Mutating a nanobody against an IrrE N-terminal-like domain-containing protein

The target is an IrrE N-terminal-like domain-containing protein, possibly a single domain of it, and the binder is a nanobody of 115 residues. All structures are computed, and every change in binding is a prediction rather than a measurement.

Target sequence: MTKQEIDDIVNGLVEVVGSRNVYDIIDHLSIKVIVNSKMNTMFVRLKGKEYIFLSENEPPELIEFALAHEIGHAILHDIEMIYFSRLCISKSKYEKEADYFAFKLLNKSIDRTLNYTIEEYAKDLCVSEGVIRYIIEK

Starting nanobody: EVQLVESGGGLVQAGESLRLSCAASGSLSSIKFMGWYRQPPGKQREGVAAILKDDKIIYAESVKGRFAISKANAKNTVYLQMNSLRPEDTAVYYCKVVWGSSVYWGQGTQVTVSS

Modelled complex:
Amino acid sequence: MTKQEIDDIVNGLVEVVGSRNVYDIIDHLSIKVIVNSKMNTMFVRLKGKEYIFLSENEPPELIEFALAHEIGHAILHDIEMIYFSRLCISKSKYEKEADYFAFKLLNKSIDRTLNYTIEEYAKDLCVSEGVIRYIIEK
Amino acid sequence: EVQLVESGGGLVQAGESLRLSCAASGSLSSIKFMGWYRQPPGKQREGVAAILKDDKIIYAESVKGRFAISKANAKNTVYLQMNSLRPEDTAVYYCKVVWGSSVYWGQGTQVTVSS
């Protein structure tokens, strides 16, 4: 899936929901958020119902991005999440697509005129350094 | 390449129903986003409803419970059933499809709801 295709899907989603708020979007998608202490944050599809399990260990400043990332899986990827990280042949591809989706959903952008390091951009935008590396990647 | 043709618009009274159709020249089965939009007189185009990947459906709050989006893959057609129409639903209605790296729009069909 191209970055442009993800951009167009994100734009379409926001245009219909009327909001970039991750909880508004989750509600429109009929996804249930469950906070838990045992699992990493993940999207799960079970018996036709969809869930985001949100780890209570998520840093508060990263919760919004984590939820947006899981929305990306719900919209872009046709997989049972229980098997996603272990059975996906192109694991880094699907994670990169979900990261890109989240970055665009939250209306983030990189101002290259700031000439920040990757670490400085990640802190400024409240995302991981890996997300910044992917977005900058040619 | 996809061509989209809307039909089913017209003039109706408040409280009545209309069904819009959007016929596509290509297969809808691989498309990850297809939706209905509207442009009210003198206003910007706004989203109304969409079918996402795996037949996930979303609605704008203003039409939720009154409008229903559906598709028929065998006919390569997207539908918008509009019930309990109000004068504020008056607009040109467009269908939109995201396919690959391109966005395709129909020409639009006018819906006018009189009080």
């Amino acid at each position: 899936m191209t970055k442009q295709e993800i951009d167009d899907i994100v734009n379409g989603l926001v245009e219909v929901v009327g909001s970039r708020n991750v909880y508004d979007i989750i509600d429109h998608l009929s996804i249930k958020v469950i906070v838990n202490s045992k699992m990493n944050t993940m999207f799960v599809r079970l018996k036709g119902k969809e869930y985001i399990f949100l780890s209570e260990n998520e840093p508060p400043e990263l919760i919004e991005f984590a939820l947006a990332h899981e929305i990306g899986h719900a919209i872009l990827h046709d997989i049972e999440m229980i098997y996603f990280s272990r059975l996906c042949i192109s694991k880094s591809k699907y994670e990169k697509e979900a990261d890109y989706f989240a970055f665009k959903l939250l209306n983030k952008s990189i101002d290259r005129t700031l000439n920040y390091t990757i670490e400085e951009y990640a802190k400024d935008l409240c995302v991981s350094e890996g997300v910044i590396r992917y977005i900058i990647e040619k | 390449e996809v061509q989209l043709v809307e039909s089913g618009g017209g003039l109706v009274q408040a409280g009545e129903s209309l069904r819009l159709s959007c016929a596509a020249s290509g297969s809808l089965s691989s498309i990850k986003f297809m939706g209905w939009y509207r442009q009210p007189p003198g206003k910007q185009r706004e989203g109304v409803a969409a079918i996402l990947k795996d037949d996930k459906i979303i609605y704008a709050e203003s039409v939720k419970g009154r409008f229903a989006i559906s598709k028929a893959n065998a006919k390569n057609t997207v539908y918008l059933q509009m019930n309990s129409l109000r004068p504020e639903d008056t607009a040109v209605y467009y269908c939109k499809v995201v396919w690959g790296s391109s966005v395709y729009w129909g020409q639009g069909t006018q819906v006018t709801v009189s009080s």

Residues are numbered sequentially along each chain, not by an antibody scheme. The nanobody sits on a largely helical face of the target. In CDR1, Lys32 rests against target Met1 and Ile9, and Phe33 covers target Gly12. CDR2 stretches from target Leu13, Val16, His28 and Leu29 across to the segment from Ile75 to Asp78, while CDR3 lies by target Thr2, Gln4 and Asp8. Target Glu15 receives hydrogen bonds from the framework's Tyr37 and the backbone of Gly47, and forms a salt bridge with the binder's Lys96.

1. The first mutant is A50V+Y59T, in CDR2. Ala50 grazes target Val16, and Tyr59 grazes target Val16 and His28. With these mutations, the predicted association with the target deteriorates sharply. No reliable pose emerges. Valine may crowd a tight space, or threonine may poorly replace the aromatic ring, but the two effects cannot be separated.

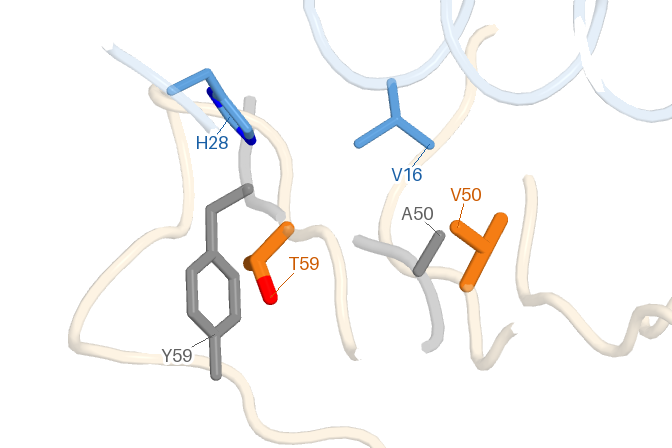
Y59T and A50V beside target Val16 and His28, with old side chains in gray, new ones in orange and target residues in blue. Dashes in these pictures mark polar contacts in a single prediction; the text counts only contacts that most of the models share.

2. G100L+S102L puts leucines into CDR3, where Gly100 and Ser102 brush target Glu5 and Asp8, respectively. Against the best design so far, this mutant loses heavily on predicted affinity. Its placement is uncertain. Greasy side chains are unlikely partners for an acidic surface, although such faint original contacts do not explain so large a loss.

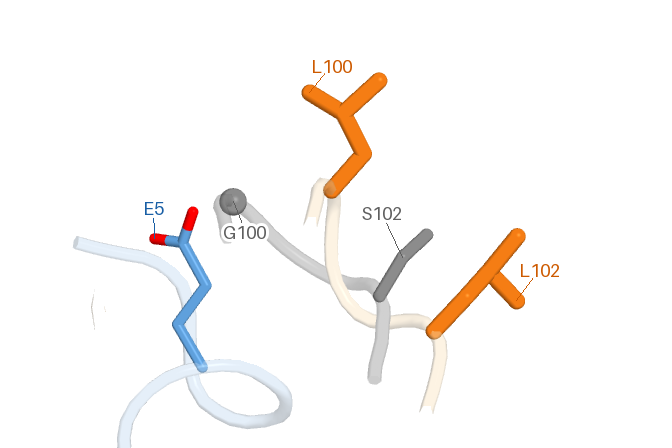
G100L and S102L near target Glu5.

3. L52A+V103I shortens CDR2's Leu52, which rests on target Ile75, and enlarges CDR3's Val103, which lies against target Asp8. Modelling suggests much poorer binding, with no dependable arrangement of the complex. Alanine probably cannot reach the hydrophobic surface that leucine covers, though Ile103 may share the blame.

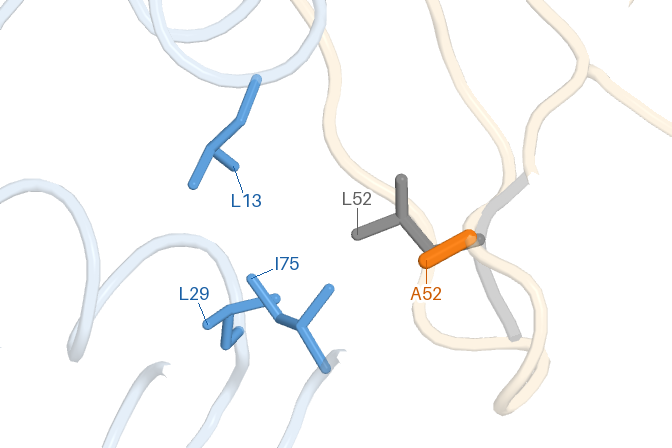
L52A with target Leu13, Leu29 and Ile75, the mutant laid onto the earlier design's pose.

4. L52K+D54M gives a charge to the leucine on target Ile75 and removes one from Asp54, which sits near the similarly charged target Asp78. Predicted binding falls far behind that of the best design so far. The mutant finds no convincing position. Placing lysine among hydrophobic residues plausibly costs more than any relief of repulsion repays.

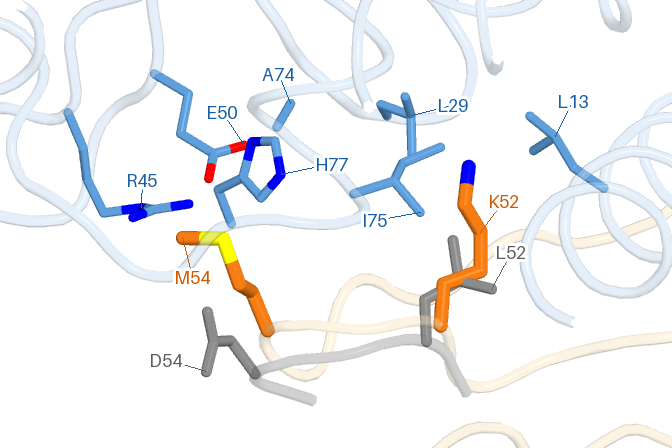
L52K and D54M among target Leu13, Leu29, Arg45, Glu50, Ala74, Ile75 and His77, the mutant laid onto the earlier design's pose.

5. I58L+V103P alters Ile58, which nestles among target Leu13, Val16, His28 and Leu29, and Val103, beside target Asp8. The binder is predicted to hold the target far less firmly, and its pose is unresolved. Leucine branches differently from isoleucine and may fit this patch badly, while proline may distort the CDR3 backbone.

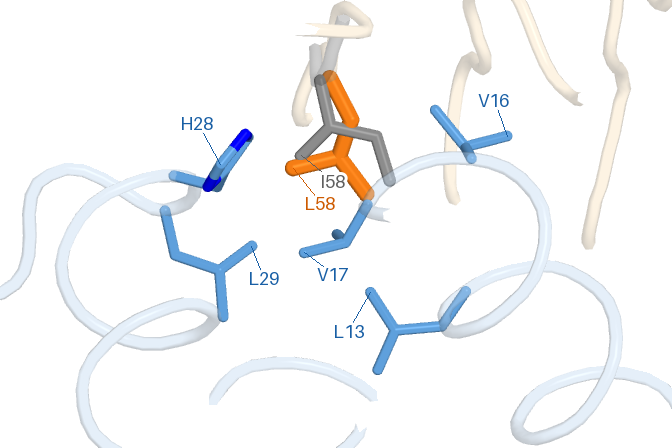
I58L with target Leu13, Val16, Val17, His28 and Leu29.

6. K56T+G100D replaces CDR2's Lys56, which forms a salt bridge with target Glu50 close to the positive target Arg45, and Gly100, at the edge of target Glu5. Compared with the best design so far, the mutant is expected to bind more weakly. The nanobody adopts a different pose, in which Thr56 touches and hydrogen-bonds to target Tyr94, and Asp100 has no lasting partner. Losing the salt bridge may help dislodge the original arrangement.

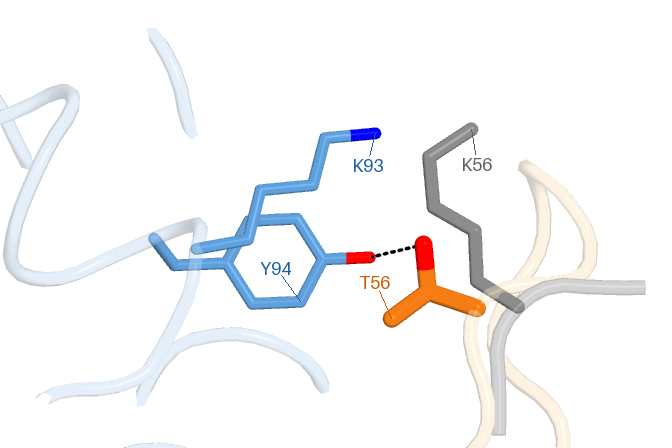
K56T with target Lys93 and Tyr94, the old binder laid onto the new pose.

7. A50Y+G100Q enlarges two small residues that lightly touch target Val16 and Glu5, respectively. The modelled association deteriorates greatly, and no trustworthy complex forms. As in the first mutant, a larger residue at position 50 accompanies the loss, hinting that alanine's slight contact does not mean there is room to spare.

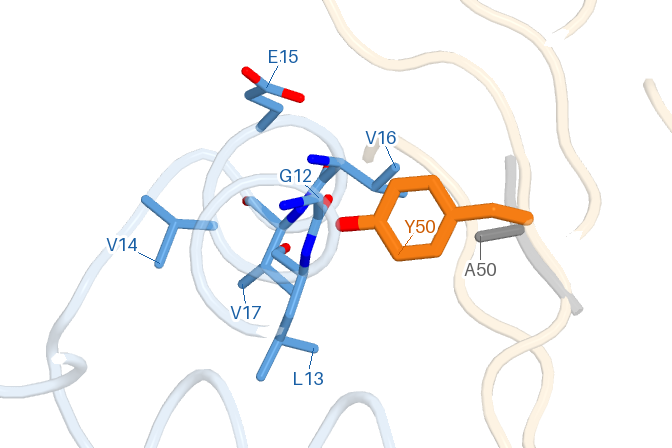
A50Y beside target residues Gly12 through Val17, the mutant laid onto the earlier design's pose.

8. A50W+K56R places tryptophan at the alanine next to target Val16, and arginine at the lysine paired with target Glu50. On predicted affinity, it loses to the best design so far by a wide margin. The pose is again uncertain. Arginine preserves the positive charge, so the bulk of tryptophan is the likelier cause.

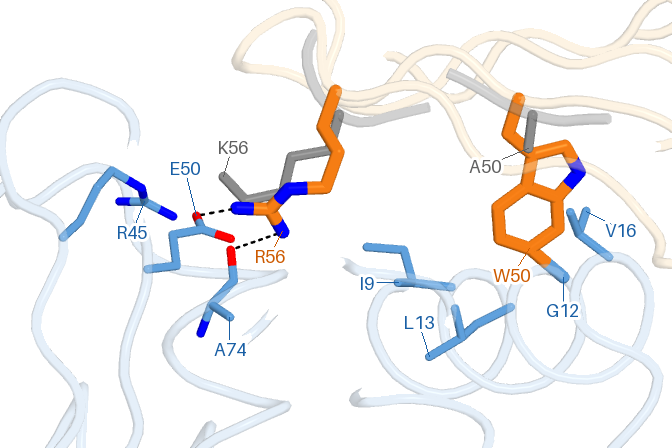
K56R and A50W with target Ile9, Gly12, Leu13, Val16, Arg45, Glu50 and Ala74.

9. K53L+D54Y changes neighbors in CDR2. Lys53 lies along target Ile75, Leu76, His77 and Asp78, and Asp54 is close to that last acid. Modelling suggests better binding, and both mutations are carried forward in the new best design so far. Leu53 contacts target Leu76, while Tyr54 lies against target His77 and Asp78. Elsewhere, Lys32 gains a salt bridge to target Glu5, and Ser101 loses its hydrogen bond to target Thr2. Trading charge repulsion for close packing is a plausible explanation, though neither mutation can be credited alone.

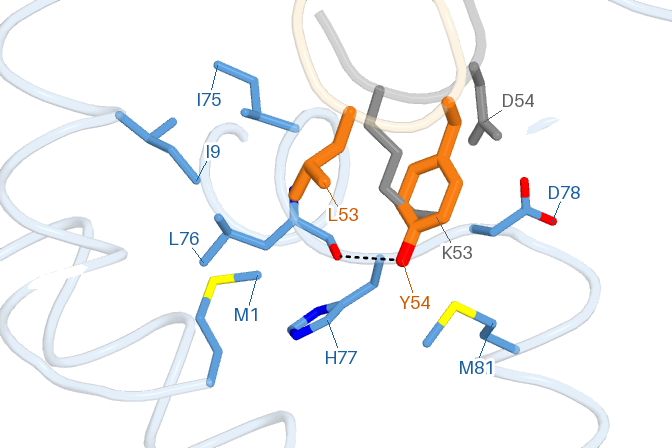
K53L and D54Y with target Met1, Ile9, Ile75, Leu76, His77, Asp78 and Met81.

10. L53D+G100A replaces the new leucine on target Leu76 and the glycine near target Glu5. Predicted binding resembles that of the best design so far, which is retained. Asp53 only skims target Ile75, and Ala100 stays marginal. Lys32 and Leu52 lose their contacts with target Glu5 and Ile75, but Tyr54 and Glu61 gain hydrogen bonds to the target's Asp78 backbone and His28, respectively. These changes may offset one another, and leucine at 53 appears dispensable.

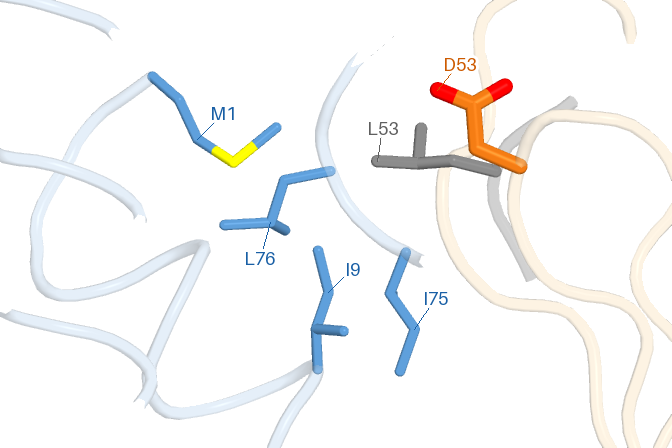
L53D with target Met1, Ile9, Ile75 and Leu76.

11. A50V+L52F enlarges the alanine beside target Val16 and the leucine on target Ile75. The binder is expected to grip the target much less firmly. Yet Val50 now presses against target Val16, and Phe52 reaches target Ile9, Leu13 and Ile75. Meanwhile, Lys32 loses target Met1 and its salt bridge to Glu5, and Leu53 moves from target Leu76 to Met1. The extra bulk may shift the binder out of its best fit.

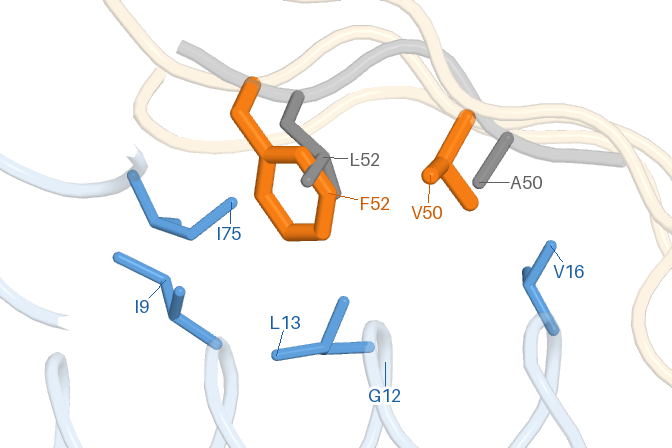
L52F and A50V with target Ile9, Gly12, Leu13, Val16 and Ile75.

12. L52F+Y54S pairs the same replacement of the leucine on target Ile75 with removal of the ring lying on target His77 and Asp78. This mutant and the best design so far are predicted to bind about equally, so neither mutation is kept. Phe52 again spans target Ile9, Leu13 and Ile75, and Ser54 hydrogen-bonds to the backbone of target Ala74 and Ile75. Phenylalanine can evidently be accommodated, which points to Val50 as the previous mutant's problem, unless Ser54 is compensating here.

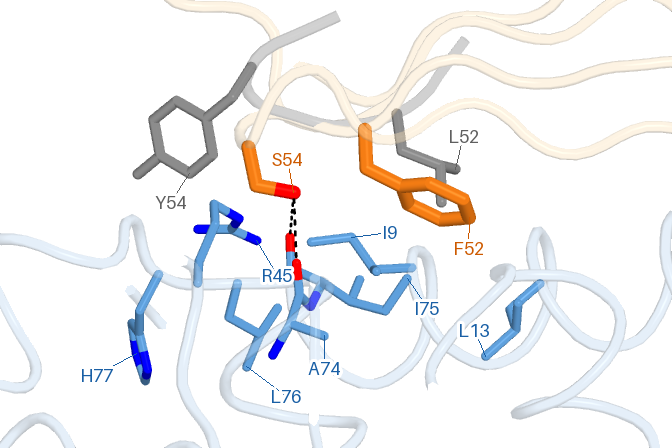
Y54S and L52F with target Ile9, Leu13, Arg45, Ala74, Ile75, Leu76 and His77.

13. Y54V+G100E shrinks the tyrosine on target His77 and Asp78 and puts an acid at the glycine near target Glu5. The predicted association holds about steady, and the best design so far stands. Val54 still touches target Asp78, while Glu100 only grazes target Glu5. Lys32 loses its salt bridge, but Ser101 regains target Thr2 and Gln4. Since serine and valine both serve at 54, lacking a negative charge may matter more there than having a ring.

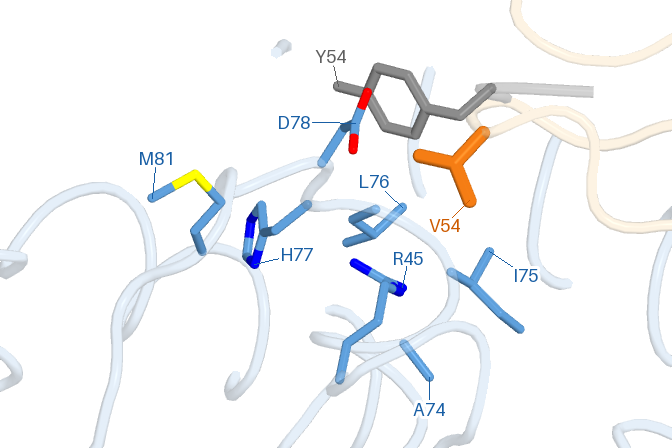
Y54V with target Arg45, Ala74, Ile75, Leu76, His77, Asp78 and Met81.

14. F33D+G100E combines the same replacement near target Glu5 with an acid in place of Phe33, which covers target Gly12. Against the best design so far, it loses badly on predicted affinity. Asp33 makes only glancing contact with target Asp8 and Ile9, and both Tyr37 and Lys96 lose their bonds to target Glu15. Because Glu100 is tolerated in the previous mutant, F33D is the probable cause. Glycine leaves a flat patch on a helix that a ring can cover and a small acid cannot.

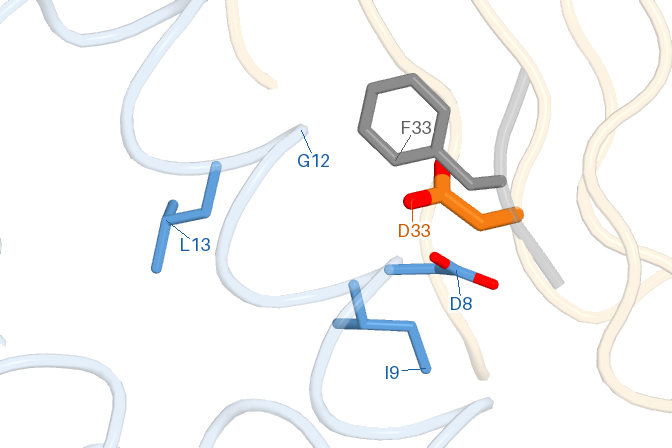
F33D with target Asp8, Ile9, Gly12 and Leu13.

15. K32I+K56R replaces two lysines. Lys32 touches target Met1 and forms a salt bridge with Glu5, while Lys56 touches target Leu29 and pairs with Glu50 near Arg45. Modelling suggests better binding, and both mutations join the best design so far. Ile32 lies against target Glu5 and Ile9. Arg56 keeps the salt bridge, despite the nearby target Arg45, and adds a hydrogen bond to the backbone of target Ala74. Hydrophobic contact and arginine's ability to serve several partners may both contribute. The result also supports blaming Trp50 in mutant 8.

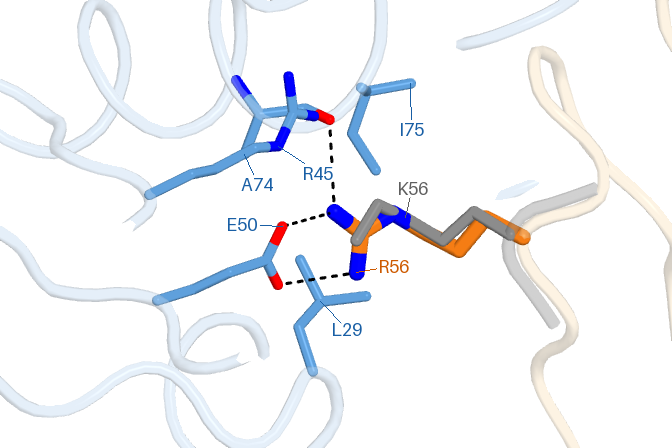
K56R with target Leu29, Arg45, Glu50, Ala74 and Ile75.

16. F33W+Y54D enlarges the ring over target Gly12 and restores aspartate at Tyr54, which now hydrogen-bonds to the backbone of target Leu76 and rests on His77 and Asp78. Predicted binding trails far behind that of the best design so far, and no credible pose remains. Aspartate presumably renews the repulsion with target Asp78. The starting design docks despite that repulsion, however, so tryptophan may also be too large.

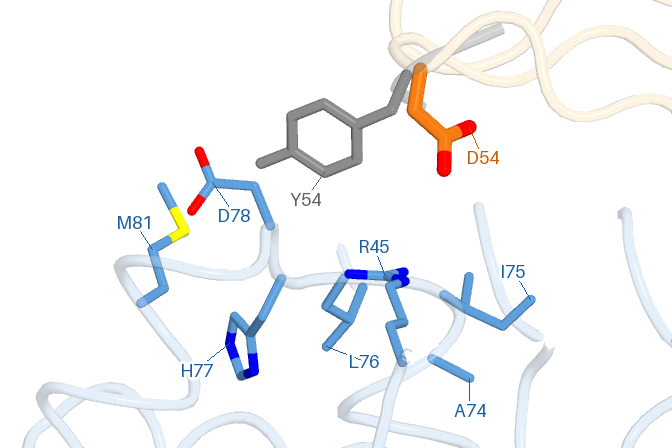
Y54D with target Arg45, Ala74, Ile75, Leu76, His77, Asp78 and Met81, the mutant laid onto the earlier design's pose.

The best design overall is mutant 15, which carries K32I+K53L+D54Y+K56R. It is predicted to bind far better than the starting nanobody, and its interface is modelled with confidence.

Final nanobody: EVQLVESGGGLVQAGESLRLSCAASGSLSSIIFMGWYRQPPGKQREGVAAILLYDRIIYAESVKGRFAISKANAKNTVYLQMNSLRPEDTAVYYCKVVWGSSVYWGQGTQVTVSS

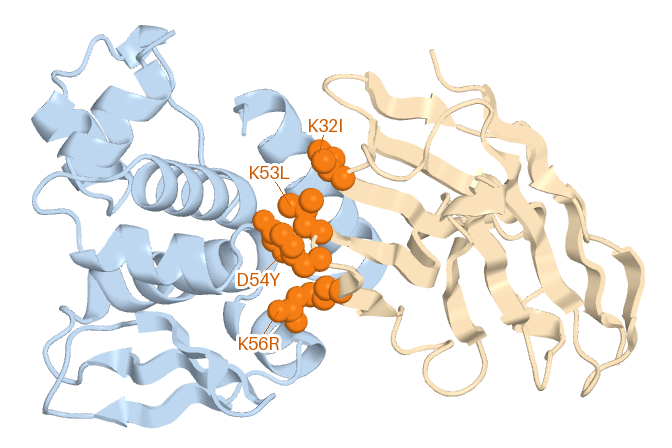
The whole final complex, with the target in pale blue, the binder in pale orange and side chains that differ from the start as orange spheres.

For this target, the predictions favor a closely fitted hydrophobic center with polar anchors around it. The binder's Phe33 covers target Gly12, leucine or phenylalanine at 52 meets target Ile75, and Ile58 sits against target Leu13, Val16 and His28. Tyr37, the Gly47 backbone and Lys96 hold target Glu15. A positive residue at 56 pairs with target Glu50, and the best combination has arginine there with isoleucine at 32. Position 54 favors a neutral side chain beside target Asp78, with tyrosine, serine and valine all accommodated. Positions 53 and 100 appear more forgiving.

The predictions argue against anything larger than alanine at 50, alanine or lysine at 52, aspartate or tryptophan at 33, and aspartate at 54. These warnings are inferences from paired mutations, but together they suggest that fit and charge matter more here than added contact.